Scientist: A tryptophan in a loop stands out at this site on the target, a bacterial Activator of Hsp90 ATPase homologue 1/2-like C-terminal domain-containing protein.

The target sequence is: MPRNGSAATAASGSRASIVSTPTCRTSSARRNAMPASASASEPLADRTFVITRTFDAPARLLFEAYSKPEHLLKWFGPVGWPLTLCEVDFRVGGRFRFAMTGPGGQQDTPFGGTYREIVPNRRIVFDNAFETPGAPQMVMTVTFEEKDGRTTLTLHTLFASVAMKEEYLGLGFEEGTNSGFDQLADVVAALAGRAG

The starting design, an 84-residue minibinder, is: MEELQRELDEFGEFLESLVPEKFEEALAMFKRLAERMKREVEEEVAKISSKEEAEKKRRDLMRYFGYQLFQYLKEIKLKIVLSQ

Predicted structure:
Amino acid sequence: MPRNGSAATAASGSRASIVSTPTCRTSSARRNAMPASASASEPLADRTFVITRTFDAPARLLFEAYSKPEHLLKWFGPVGWPLTLCEVDFRVGGRFRFAMTGPGGQQDTPFGGTYREIVPNRRIVFDNAFETPGAPQMVMTVTFEEKDGRTTLTLHTLFASVAMKEEYLGLGFEEGTNSGFDQLADVVAALAGRAG
Amino acid sequence: MEELQRELDEFGEFLESLVPEKFEEALAMFKRLAERMKREVEEEVAKISSKEEAEKKRRDLMRYFGYQLFQYLKEIKLKIVLSQ
């Protein structure tokens, strides 16, 4: 099913930076440190943006929609920019790799990263970067808190720098993320209908 | 807003043949278009008396134009990196 008529283009919901490895081979800081050393000079609060959205669905359906390519293909890409590359190894230490294709038929630069934490139905943490040299990385934390059959999703985005955050927000990161969540709401509604 | 869409399309054509000598020009053009988008979106939203309709219109317009500008920015940055 083409992604016509879904929520409009979500510019910020599909953004990513390329995950890159520095030349240092003994890099305990890379394995155990969240930011590359350069980002430590800017306070986390200044580089963080939080989006919260409540869905009329149980957490397990939202979690499932994040975990499987068949669902991600339906909601992660903006309308008019379908996700046309979707590789997911959904486990801690596993990787994902996405790419969108625009109206001209040209596939955009892939982005992806590593799942750092997965707590079933409660939390997913992953890094994310475009596959371009020098692209900055962001770390995204998705949490699901279910109450009375409804689930509050919180997306916590830690940008590599204040400049990166300002760039993304200035081009509609919040609007695009919420557009993606509109599409996610459609996906989980369909999943619930299949069970009923 | 039709004039903004026309200029965005022209910018896309400019970027198709982007060469290193034009990188600074491309970034300057991008910056002007991004500021113009924000200004025109707020001008359109200001015409709407309903707060709910105004916020929806702002989200729709920012999403529509912001996504295109973001893709152009990524293209410029990629070409800069690849030119090293």

How do they meet?

Colleague: The structures and binding effects are all computed, not measured, and may be mistaken. That tryptophan is target W81. Binder helix 3 lies against it and against target F130, L171 and E175, forming salt bridges with target D108 and E167. Binder helix 2 adds contacts at target G170 and L171. Each step is compared with the incumbent, the best design so far.

Scientist: What does K77H do in helix 3?

Colleague: Predicted binding is about the same, so the start remains the incumbent. Binder K77 forms a salt bridge with target E167, which the shorter, mostly neutral histidine only grazes. That bridge seems to add little here.

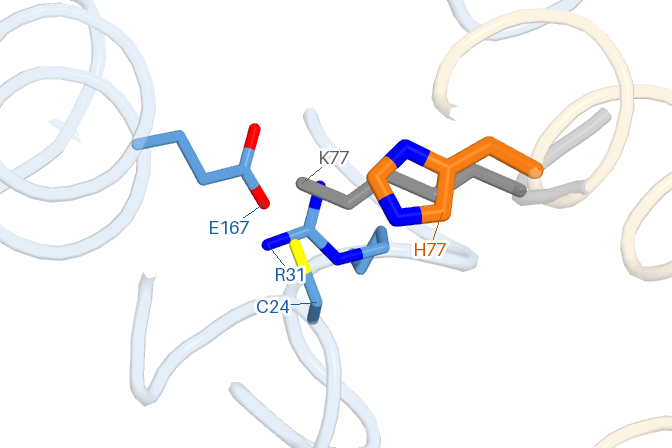
K77H near target E167, with the old binder laid onto the new pose; the old side chain is gray, the new one orange and target residues blue. The close-ups each come from a single predicted structure, whose polar contacts are dashed; the text counts only contacts that most of the models share.

Scientist: And F30W, in helix 2?

Colleague: The variant is expected to be a weaker binder. Either ring rests on target L171, but the pose moves and binder Y67 loses target T9. The larger indole may be hard to accommodate.

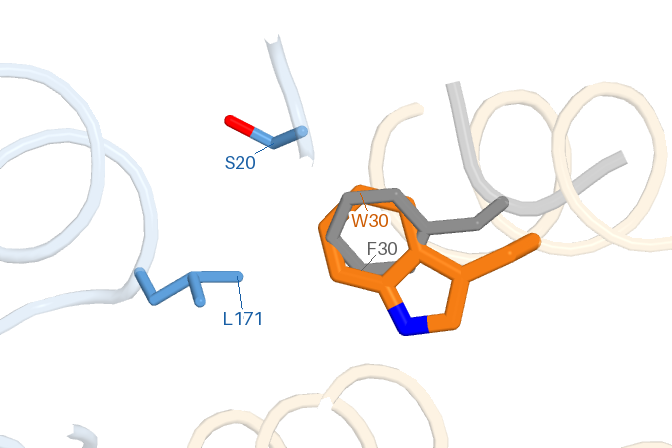
F30W with target S20 and L171.

Scientist: How does Y67R fare in helix 3?

Colleague: Predicted binding is far weaker. Binder Y67 lies against target T9, W81 and M100, whereas the arginine variant cannot be placed reliably. A flexible, charged side chain probably replaces a ring poorly on this largely nonpolar patch.

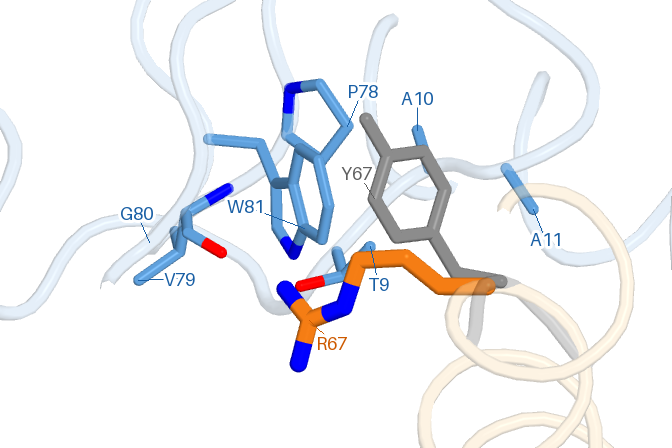
Y67R laid onto the earlier pose, near target T9, P78 and W81.

Scientist: What about K74L, farther along that helix?

Colleague: This is expected to be a stronger binder, and it becomes the incumbent. Leucine gives up the lysine's salt bridge with target D108 but keeps touching target F130. As the pose adjusts, binder Y72 meets target R3 and binder R63 leaves target T9. Nonpolar packing beside the aromatic ring may be worth more than the charge pair.

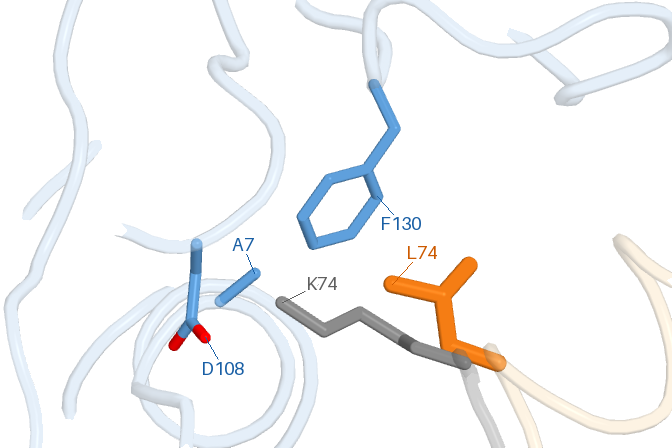
K74L with target D108 and F130.

Scientist: With L74 in place, what does F30L do?

Colleague: It makes predicted binding much weaker. Leucine still reaches target L171, and binder L73 and L74 gain target L171 and Y168, respectively. However, binder K38 leaves target G170 and binder R58 leaves target E175. Since tryptophan also falls short, phenylalanine's size and shape may help seat the binder.

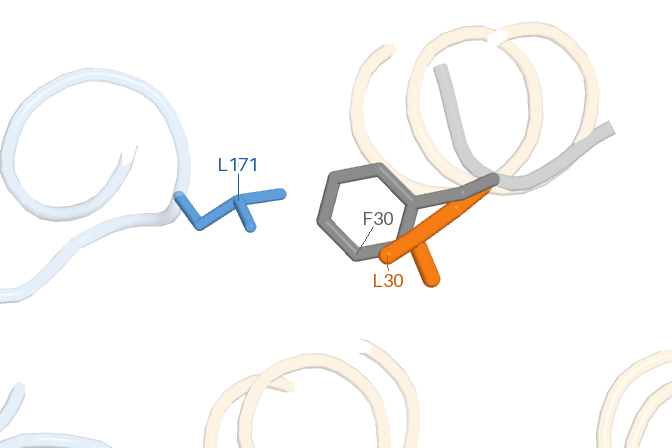
F30L beside target L171, with the old binder laid onto the new pose.

Scientist: And the same exchange in helix 3, F70L?

Colleague: Predicted binding is stronger, so F70L joins K74L in the incumbent. Both side chains touch target F130, Y168 and L171, while binder Y72 loses target R3. Leucine may fit this hydrophobic cluster more comfortably, though the contacts alone don't explain the gain.

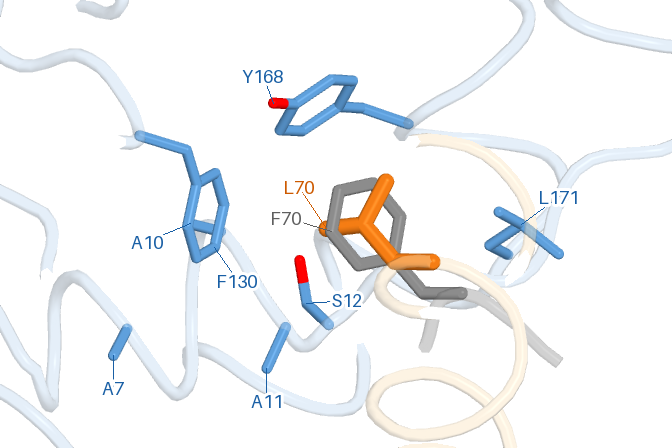
F70L among target F130, Y168 and L171.

Scientist: What happens with R59T, earlier in helix 3?

Colleague: A far weaker binder is expected. Binder R59 lies along target E175, N178 and S179 and forms a salt bridge with target D182. Threonine keeps only E175. Hydrogen bonds also disappear between binder D60 and target S179, and between binder R63 and the backbone of target F76. Arginine's reach and charge probably both suit this acidic helix.

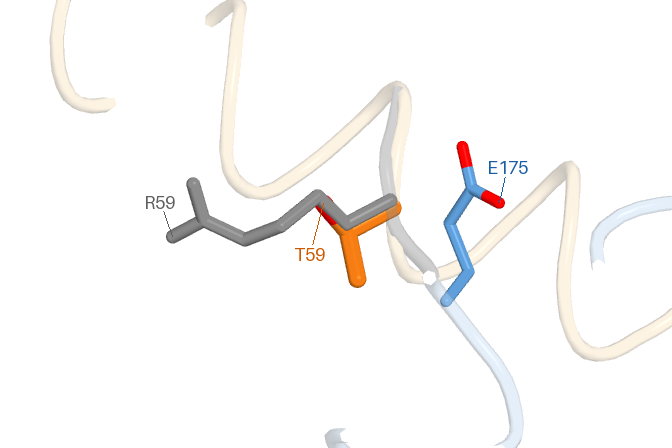
R59T beside target E175, with the old binder laid onto the new pose.

Scientist: How about L27H in helix 2?

Colleague: Predicted binding is essentially unchanged, and the incumbent keeps leucine. Neither residue has a consistent contact with the target, which may explain the tolerance.

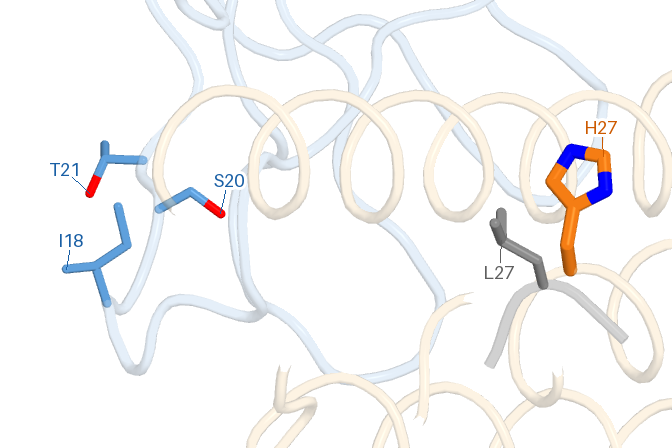
L27H with target I18, S20 and T21.

Scientist: What does L74H give?

Colleague: Weaker predicted binding. Histidine still touches target F130, and binder Q71 gains a contact with target D108. With both lysine and histidine behind leucine, this position appears to prefer a nonpolar side chain.

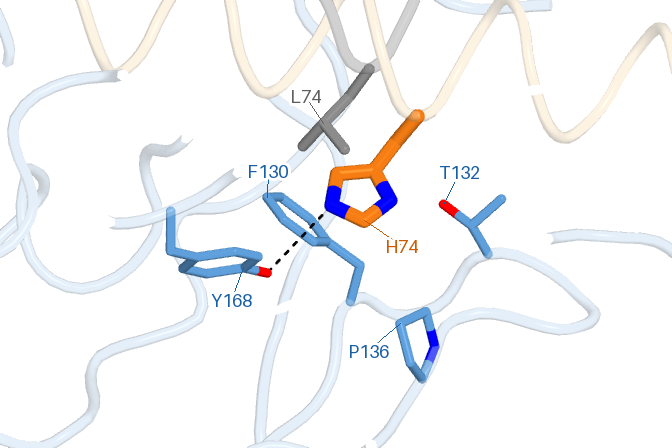
L74H near target F130, T132 and Y168.

Scientist: And K38A, in helix 2?

Colleague: That mutation is expected to make a much weaker binder. Binder K38 only brushes target G170, yet with alanine no dependable bound arrangement emerges. So slight a contact doesn't account for so large an effect.

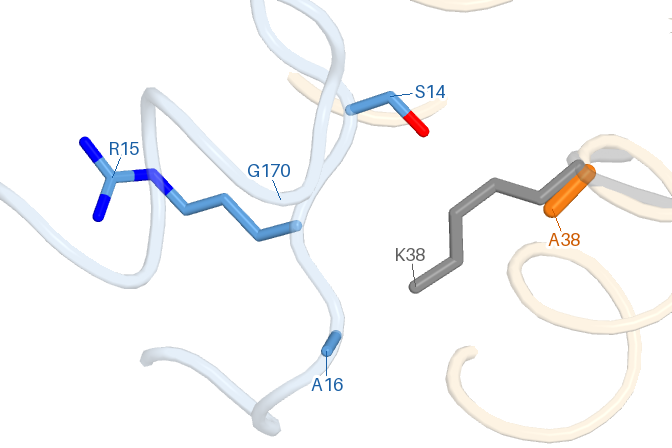
K38A laid onto the earlier pose, near target R15 and G170.

Scientist: What comes of Q68K in helix 3?

Colleague: Predicted binding becomes far weaker. Lysine keeps the glutamine's contact with target W81 and adds a salt bridge to target D108, but the binder shifts and its L78 loses target P133. The new charge pair may come at the expense of the overall fit.

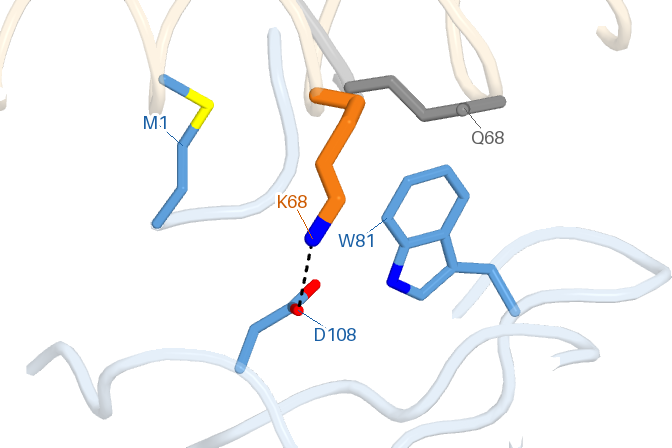
Q68K with target W81 and D108.

Scientist: Next door, what does Y67P do?

Colleague: It is expected to be a far weaker binder. In the incumbent, Y67 sits against target W81 and D108 and hydrogen-bonds to the latter. The proline variant has no trustworthy pose. As with arginine, losing the aromatic ring probably matters, and proline may also disrupt helix 3.

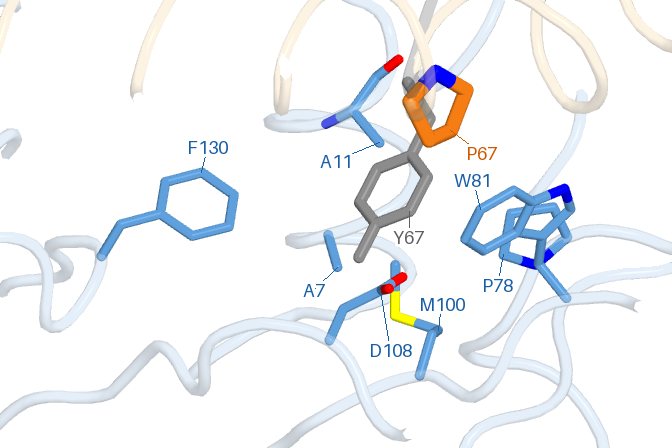
Y67P laid onto the earlier pose, near target W81, M100 and D108.

Scientist: How does L73Y compare, also in helix 3?

Colleague: Predicted binding is much weaker. Tyrosine preserves the leucine's contact with target E167 and adds a hydrogen bond, while binder K77 loses its salt bridge there. Binder Y64 and Q71 gain target P103 and D108, respectively. Since K77H loses that bridge at no evident cost, the bulkier ring's effect on the pose may be the likelier cause.

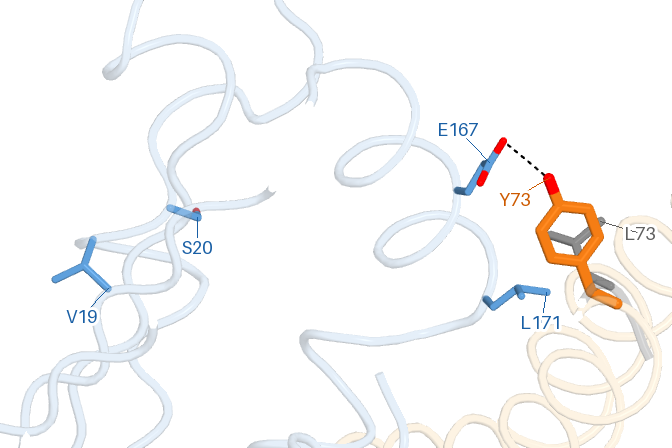
L73Y near target E167 and L171.

Scientist: What about R63K in the same helix?

Colleague: The prediction is weaker binding. Binder R63 touches target A8, P78, G176 and S179 and hydrogen-bonds to the backbone of target F76. Lysine loses that bond and the A8 contact, so it may keep much of the bulk with less in return.

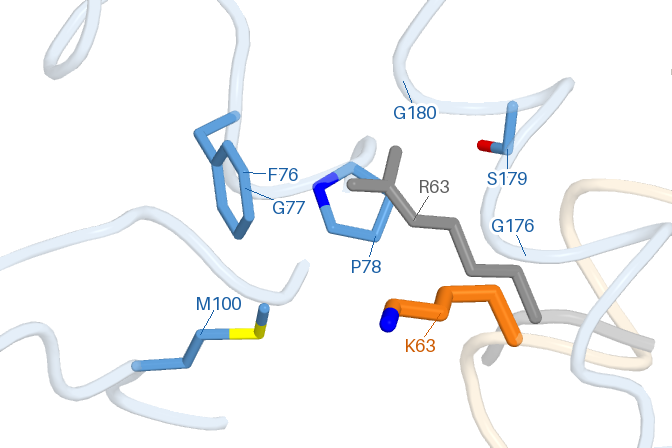
R63K among target F76, P78, G176 and S179.

Scientist: And R63G?

Colleague: Predicted binding is stronger, and this variant becomes the incumbent. Glycine also lacks the hydrogen bond, and merely skims target P78, E175 and G176. But the binder resettles: its D60 meets target V79, and its Y64 gains target P103 and a backbone hydrogen bond with target W81, while its L78 leaves target T132. Removing the side chain may let the helix approach the tryptophan's loop in a way that neither arginine nor lysine allows.

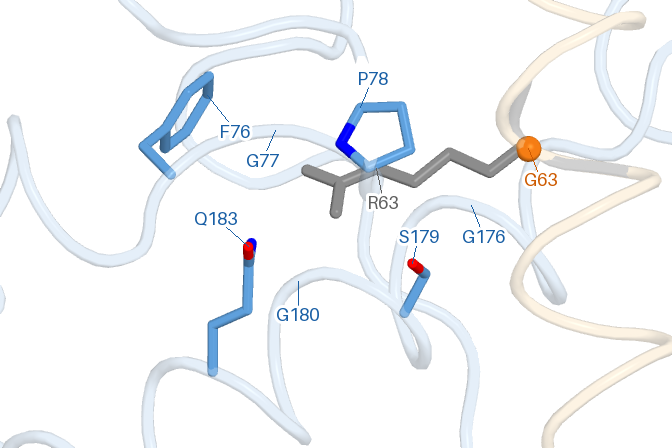
R63G among target F76, P78, G176 and S179.

Scientist: What does L78V do, near the end of helix 3?

Colleague: It leaves predicted binding about level, so L78 stays. Leucine touches target P133, while valine touches neighboring T132. Either small hydrophobic contact seems adequate on this loop.

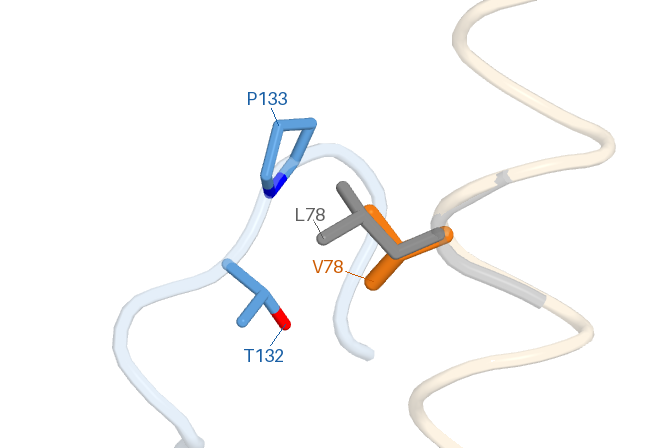
L78V with target T132 and P133.

Scientist: Which design comes out best overall?

Colleague: R63G/F70L/K74L, which has a confidently modelled interface and is expected to be a far stronger binder than the start.

Its sequence is: MEELQRELDEFGEFLESLVPEKFEEALAMFKRLAERMKREVEEEVAKISSKEEAEKKRRDLMGYFGYQLLQYLLEIKLKIVLSQ

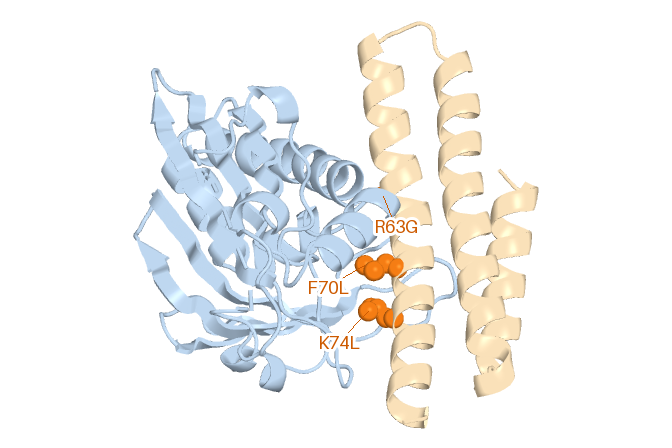
The final complex, with the target pale blue, the binder pale orange and R63G/F70L/K74L as orange spheres.

Scientist: So what does this target want from a binder?

Colleague: The predictions favor an interface carried by helix 3, with tyrosine at binder position 67 against target W81 and D108, and a long, positive arginine at 59 reaching target D182. They favor leucines at binder 70 and 74 against target F130, and glycine at binder 63, opposite target P78 and G176. Helix 2 contributes phenylalanine at 30 on target L171. Binder K38 is worth keeping, though the reason is unclear, while positions 27, 77 and 78 each tolerate the one substitution examined.

They argue against resizing binder F30, shortening its R59, putting arginine or proline at 67, or placing a polar residue at 74. They also favor keeping binder Q68 and L73: Q68K adds a salt bridge and L73Y a hydrogen bond, yet each shifts the pose and gives far weaker predicted binding.